# Side-chain swaps in a nanobody against DNA-damage-inducible protein I

DNA-damage-inducible protein I (DinI) of Enterobacterales is a small protein of the bacterial SOS response. The site considered here combines a face of its C-terminal helix with neighbouring strands and loops, and the binder is a nanobody (VHH).

Target sequence: MHVEVTINKSKKLPKGAVPALAVELDKRLKYRWPDIKTNVKLASSDGLSIRGGTSDDREIIEEILQEIWESADDWFQP

Starting nanobody: QWQLVESGGGLVQAGGSLRLSCTASGFTGRLPQMGWYRQTAGNEREWVAFIFGSRVKRYADSVKGRFTISRDNAKNTVYLQMNSLKPEDTAVYYCATRPGLLSSGNSWGQGTPVTVSS

The predicted pose of the binder on its target:
Amino acid sequence: MHVEVTINKSKKLPKGAVPALAVELDKRLKYRWPDIKTNVKLASSDGLSIRGGTSDDREIIEEILQEIWESADDWFQP
Amino acid sequence: QWQLVESGGGLVQAGGSLRLSCTASGFTGRLPQMGWYRQTAGNEREWVAFIFGSRVKRYADSVKGRFTISRDNAKNTVYLQMNSLKPEDTAVYYCATRPGLLSSGNSWGQGTPVTVSS
């Protein structure tokens, strides 16, 4: 299963937040899917692209993304 | 349904201070990014400050050294302490947040007007 998160470049995220998010996402998703491939990048739009897996997998991944967002102090301490 | 509620605006003389508050009323999650924008008539909203998590703070150059953003770690409440106010700071101040990582845009409050008289 391949997961790609794109974040709109126009958003005011602090320096280093995107790389730190990528590390946290990879860690959390590999706990559930050890062979998962993950990528987080800046782009012209926000998006979640998943290749492989099921609709249930997508729902779980969306919940994990929200949990990561709501726990920023845990993974982003510059 | 949740909303952003601003307070603390008003009329103040140049050189004075105001403290703005904003609470995400009815939201049960934690909002990692909260901030302030301001708008004068006929212009686009101008970014003022944001806080990310509990510690990462950023400011527009026009307010650095005069404004301080902070938050209550136990609540989705953000504050803007505005010191050494100038007539140029006169605007409607809006609280803004990004409720999800993939949200298409900011969620906005209704605004609190600030007038700085010379």

All structures and binding outcomes here are computed and would need testing at the bench. Numbering runs sequentially along each chain, not by an antibody scheme.

In the starting model, binder residues from all three complementarity-determining regions (CDRs) gather around W69 on the target's helix, while the target's K11–P14 loop borders the site. Each variant is built from the incumbent, the best design so far, and compared with it.

## G53→H

Binder G53, in CDR2, only grazes target D73. With histidine here, the variant is expected to be a far weaker binder and is set aside. No reliable pose emerges, so crowding by the ring is only a possible explanation.

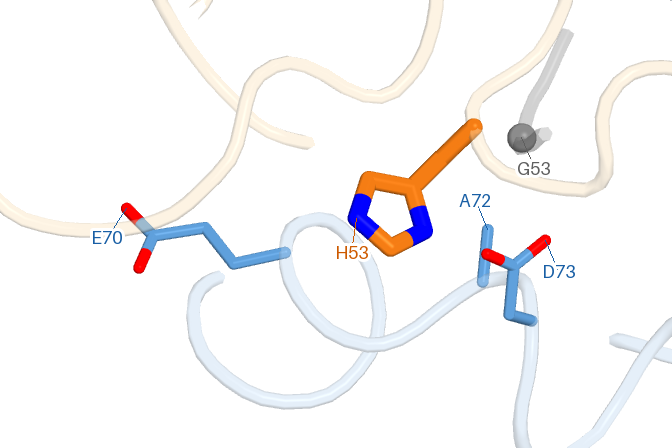
G53→H overlaid on the incumbent's pose, with the old residue in gray, the new in orange, and target E70, A72 and D73 in blue. These views use one predicted model apiece and draw its polar contacts as dashes; the text counts only contacts that most of the models share.

## G53→V

The same glycine beside target D73 becomes valine, a compact, branched residue. Again a far weaker binder is expected, and glycine stays. The complex cannot be modelled with confidence; the position may lack room, or may need a backbone shape that glycine adopts most easily.

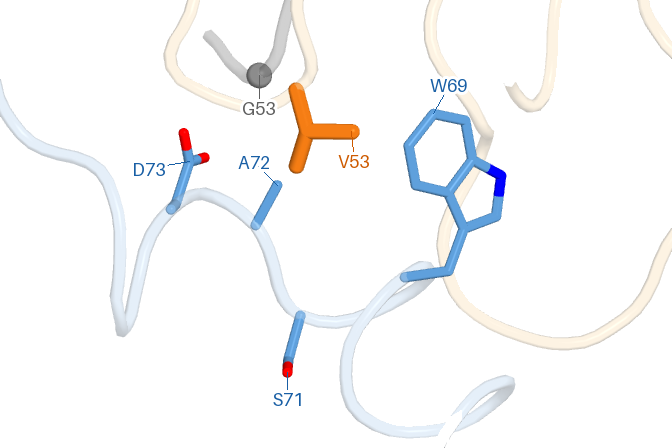
G53→V overlaid on the incumbent's pose, near target W69, A72 and D73.

## G100→R

In CDR3, arginine replaces G100, which lightly brushes target Q66 and W69. This variant is expected to be a stronger binder and becomes the incumbent. R100 rests against Q66, plausibly covering helix surface that glycine leaves bare. Binder L101 also gains packing and a backbone hydrogen bond with target K11 but leaves target L21, and binder Q33 loses its hydrogen bond to the target's K12 backbone.

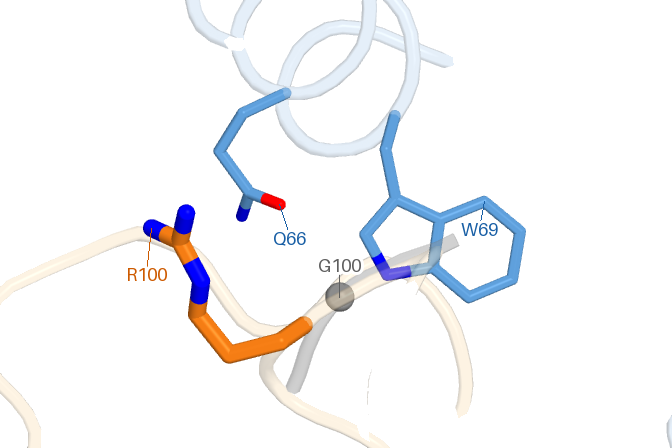
G100→R with target Q66 and W69.

## R30→N

Binder R30, in CDR1, lies against target E70. Swapping it for asparagine leaves expected binding about the same, and the incumbent stands. N30 keeps the packing and hydrogen-bonds to the E70 backbone, which suggests that a positive charge is dispensable here.

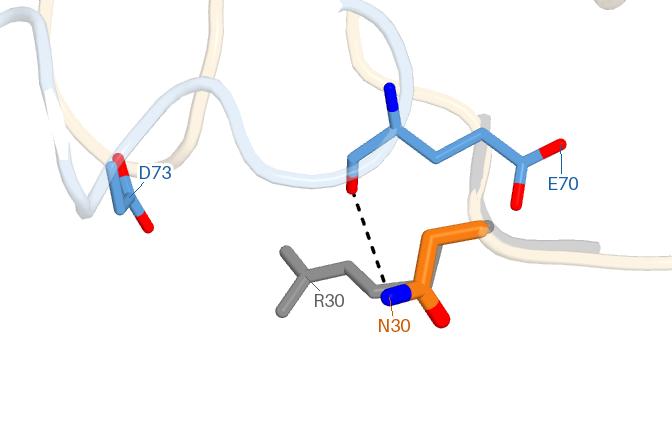
R30→N with target E70 and D73.

## F52→T and R100→F

Threonine replaces F52 of CDR2, whose ring sits among target P14, W69, A72, W75 and F76, while phenylalanine replaces binder R100 beside target Q66. The pair is expected to give a much weaker binder, and neither swap is kept. There is no dependable pose to inspect. Losing the ring from its nonpolar pocket is a plausible cause, but this variant cannot separate the two swaps.

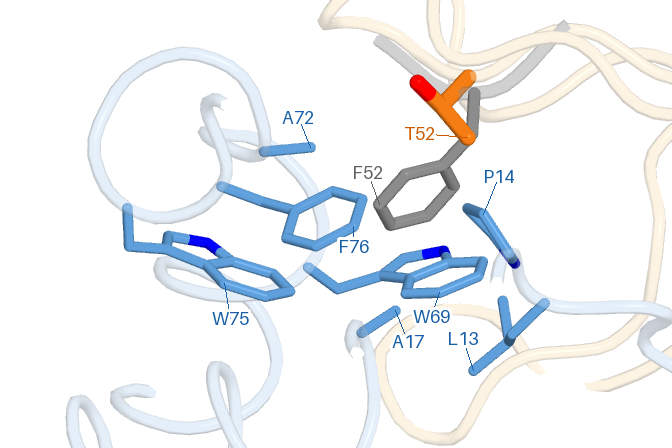
F52→T overlaid on the incumbent's pose, among target P14, W69, A72, W75 and F76.

## F52→V

Here binder F52 alone changes, to valine, in the pocket between target P14 and the helix. A far weaker binder is predicted, so phenylalanine remains. Although the variant's placement is uncertain, the result suggests that being nonpolar is not enough: valine is probably too short to span the pocket.

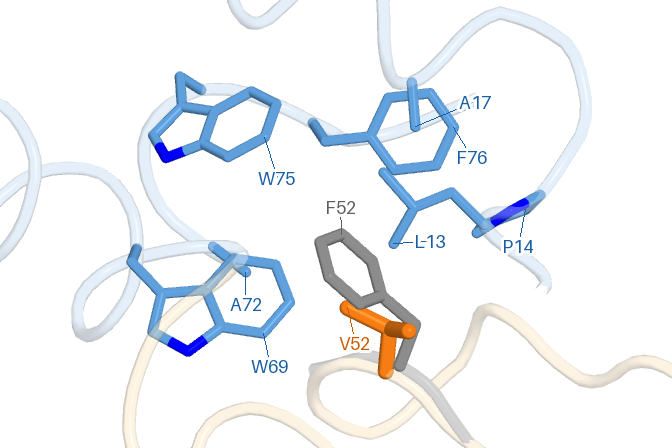
F52→V overlaid on the incumbent's pose, among target P14, W69, A72, W75 and F76.

## L102→V

Binder L102, in CDR3, skims target G47, L48 and L65. Shortened to valine, it yields what is expected to be a weaker binder, and leucine is retained. V102 settles against target D46 and G47, and contacts shift elsewhere. Binder L101 trades target K11 for I7, while binder R30 and R100 lose their packing against the helix. The shorter side chain may seat the nanobody less favorably.

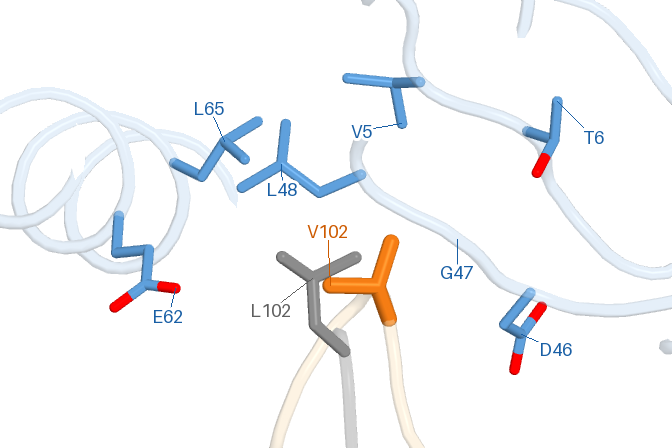
L102→V with target D46, G47, L48 and L65.

## G53→R and L102→I

Arginine replaces binder G53, at the edge of target A72 and D73, and isoleucine replaces binder L102, loosely adjoining target G47, L48 and L65. The variant is expected to be a far weaker binder and is dropped. It has no trustworthy pose. The earlier glycine swaps cast suspicion on R53, though isoleucine may also contribute.

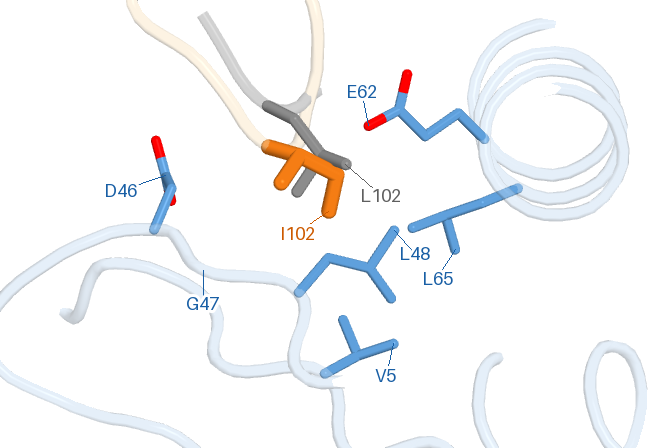
L102→I with target V5, G47, L48 and L65.

## F50→M

In CDR2, F50 leans on target K12 and is swapped for methionine. The result is expected to be neither a stronger nor a weaker binder, and is not carried forward. M50 meets target P14 instead, apparently exchanging one nonpolar contact for another of similar worth.

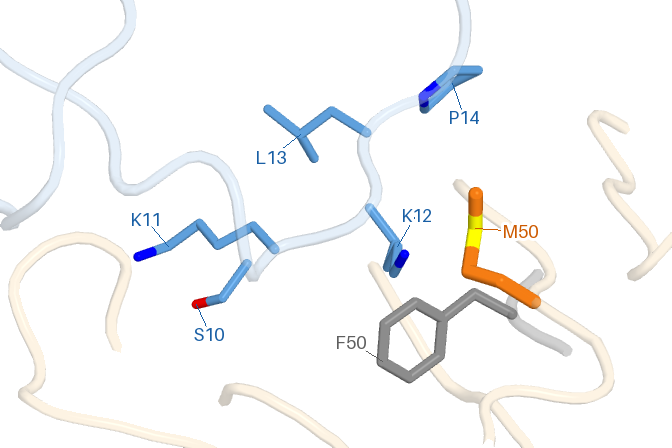
F50→M with target K12, L13 and P14.

## P32→M and S103→K

Methionine replaces P32 of CDR1, which lies against target W69 and E70, and lysine replaces S103 of CDR3, which just reaches target D46. Together they are expected to make a much weaker binder, so the incumbent holds. M32 contacts target E70 and A72 but not W69, K103 still scarcely meets D46, and binder W47 loses target K12. Losing proline's rigidity or adding charge near the target's lysines could each be responsible.

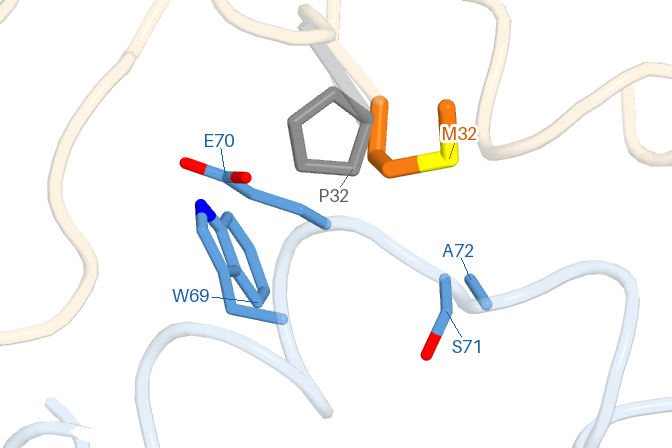
P32→M with target W69, E70 and A72.

## R100→T

Binder R100, resting on target Q66, becomes threonine. The prediction is a weaker binder, and arginine stays. T100 still touches Q66 and binder L101 regains target L21, so the contacts do not explain the decline. Arginine's length, or its charge near an acidic helix, may matter.

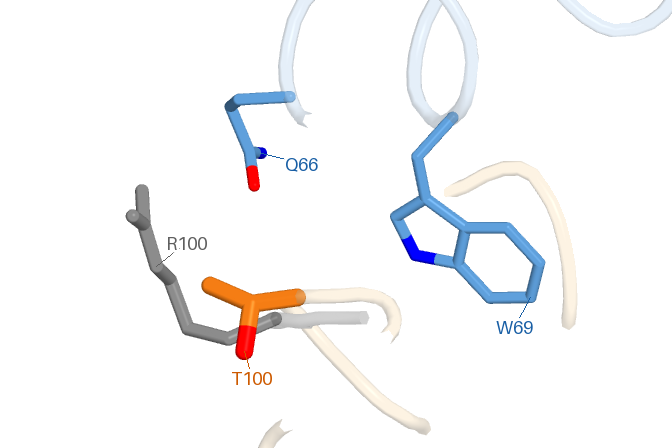
R100→T with target Q66 and W69.

## Q33→R

In the incumbent, Q33 of CDR1 touches target W69 and hydrogen-bonds to the target's K11 backbone. With arginine in its place, the nanobody is expected to be a far weaker binder, and the swap is discarded. No convincing complex is obtained. A long cation may be poorly tolerated beside target K11 and K12.

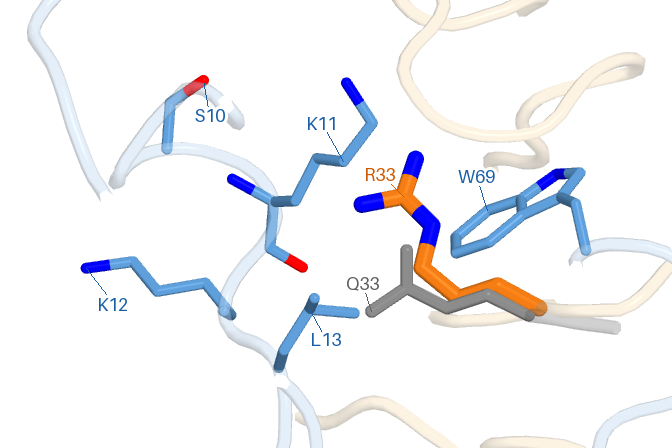
Q33→R overlaid on the incumbent's pose, near target K11, K12 and W69.

## F50→Q

Glutamine replaces the ring of binder F50, which lies along target K12. A stronger binder is expected, and this variant takes over as incumbent, carrying R100 with it. Q50 preserves the packing and adds hydrogen bonds to the backbone of target K11 and K12. Its amide probably satisfies exposed peptide groups in a way that neither phenylalanine nor methionine can.

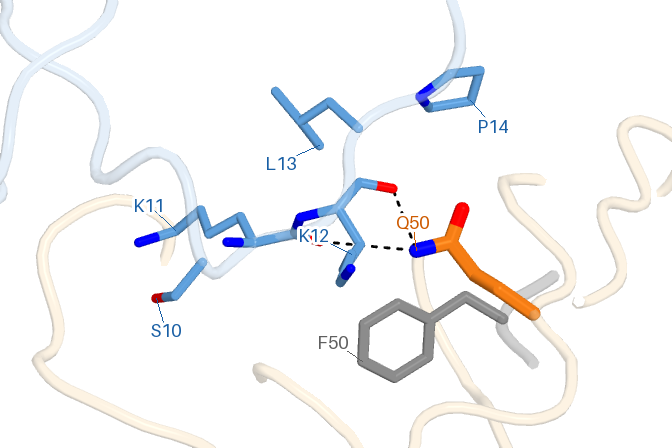
F50→Q with target K11, K12 and P14.

## L102→S and S103→Y

Binder L102, now against target L48, becomes serine, while binder S103, whose backbone hydrogen-bonds to target K11, becomes tyrosine. This variant is expected to be a much weaker binder and goes no further. Its pose is unresolved. The cost could come from lost nonpolar surface at 102, added bulk at 103, or both.

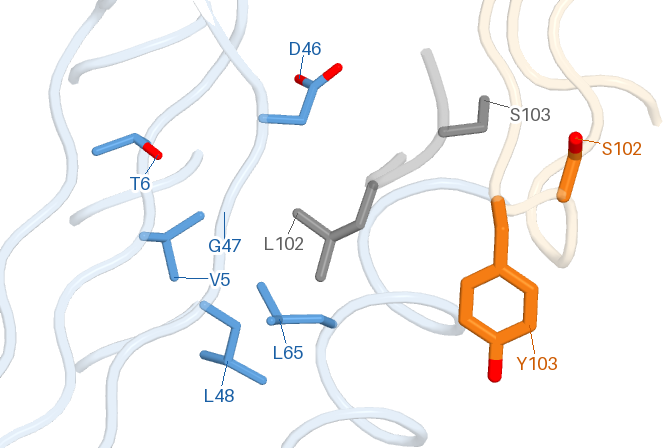
L102→S and S103→Y overlaid on the incumbent's pose, near target V5, D46, L48 and L65.

## Q33→L and R98→L

Leucines replace binder Q33 and, in CDR3, R98. Q33 touches target W69 and hydrogen-bonds to the target's K11 backbone. R98 hydrogen-bonds to target S10 and, through its own backbone, to W69, while lying against the similarly charged K11. The variant is expected to be a stronger binder, and both swaps join Q50 and R100 in the incumbent.

Both leucines pack against W69, and L98 keeps the K11 contact and the backbone bond. Binder P99 gains a backbone hydrogen bond to W69 and binder L102 reaches target V5 and D46, although binder L101 gives up its K11 packing and a backbone bond to target Q66. Relief of charge repulsion and better burial of the tryptophan may outweigh the lost hydrogen bonds, but neither swap can be credited alone.

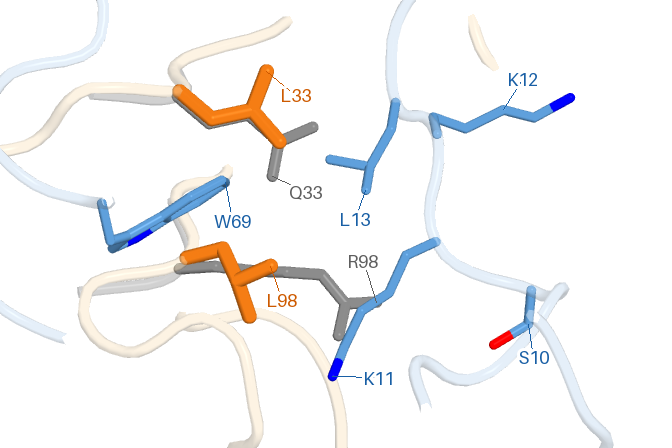
Q33→L and R98→L with target S10, K11, K12 and W69.

## L101→Y

Tyrosine replaces L101 of CDR3, which nestles against target I7 and W69 and hydrogen-bonds through its backbone to target K11. The expectation is a far weaker binder, so leucine is kept. Y101 contacts target L65 and W69, leaving I7 and the K11 bond. Binder L98 loses its packing with W69, binder P99 its bond to W69, and binder L102 its contact with target V5. The larger ring appears to displace the surrounding loop.

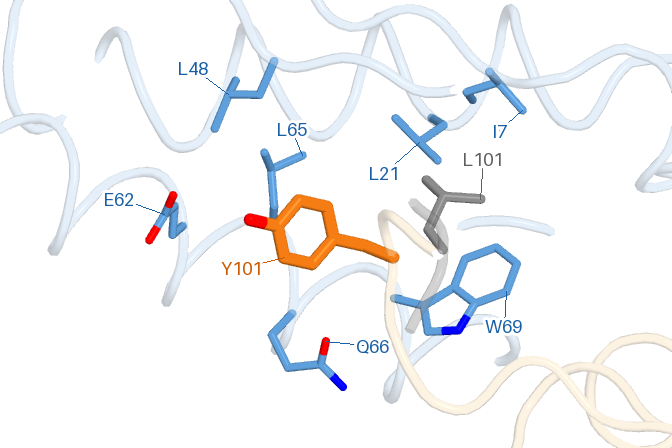
L101→Y with target I7, L65 and W69.

## G53→Y

Binder G53, in marginal contact with target A72 and D73, is swapped for tyrosine. This is expected to be a much weaker binder, and the incumbent is unchanged. Y53 lies against D73, but binder S54 loses its side-chain hydrogen bond to that residue, binder F52 loses target W75, and binder R30 no longer packs against target E70. A side chain here seems to disturb its neighbours, consistent with every other swap at 53.

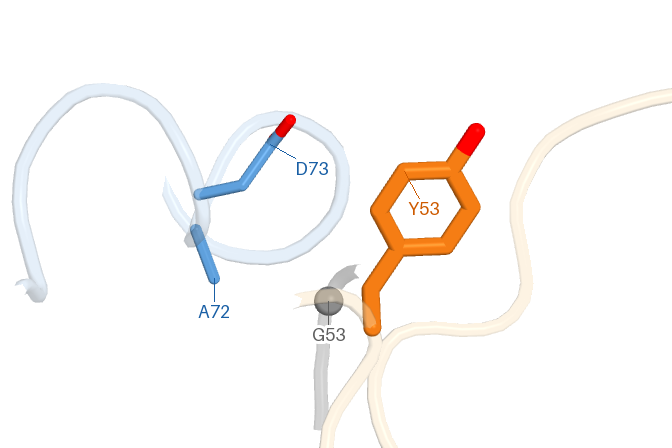
G53→Y with target A72 and D73.

## S54→N

In CDR2, S54 hydrogen-bonds to target D73 through both backbone and side chain. The asparagine variant is expected to bind about equally well, so serine stays. N54 keeps both kinds of bond and adds packing against D73, suggesting that either small polar residue suffices.

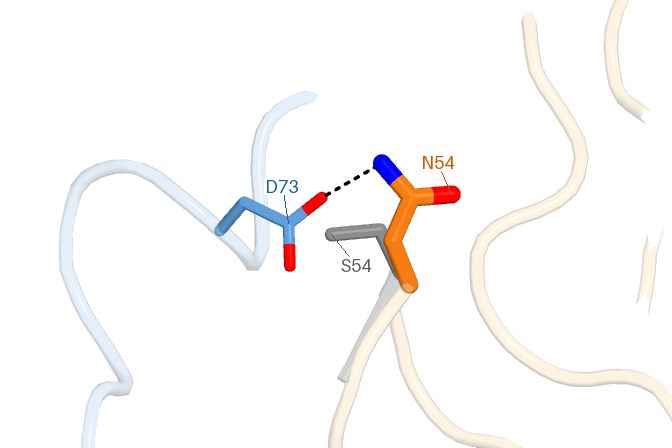
S54→N with target D73.

## What the target asks of a binder

The best design of the series combines Q33→L, F50→Q, R98→L and G100→R. It is expected to be a far stronger binder than the starting nanobody, and its interface is modelled with confidence.

Final nanobody: QWQLVESGGGLVQAGGSLRLSCTASGFTGRLPLMGWYRQTAGNEREWVAQIFGSRVKRYADSVKGRFTISRDNAKNTVYLQMNSLKPEDTAVYYCATLPRLLSSGNSWGQGTPVTVSS

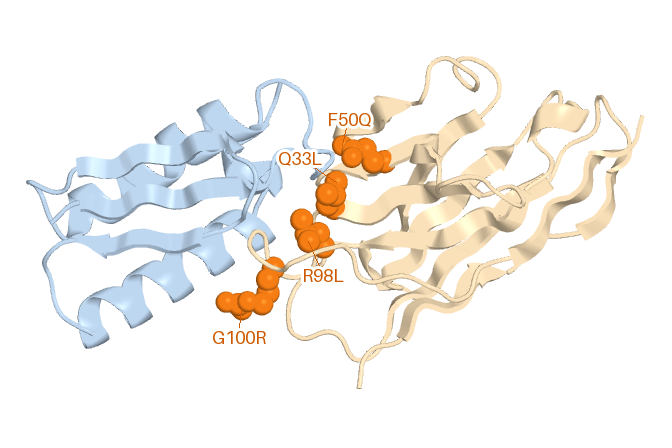
The final complex, with the target in pale blue, the binder in pale orange, and the side chains that differ from the start as orange spheres.

The predictions favor a closely fitted nonpolar collar around target W69, formed by binder P32, L33, F52, L98 and L101. Position 52 appears to need a large ring to fill its pocket. Leucine is preferred to tyrosine at 101 and to valine at 102, while the leucines at 33 and 98 are supported only as a pair.

Around this core, the models favor polar partners: glutamine at binder position 50 for the target's K12 backbone, serine or asparagine at 54 for target D73, and arginine at 100 against target Q66. Position 30 accepts arginine or asparagine.

The predictions argue against replacing glycine at binder position 53, shrinking F52 or L102, and enlarging L101. They also suggest keeping positive charge away from target K11 and K12, even though arginine is welcome beside the acidic helix.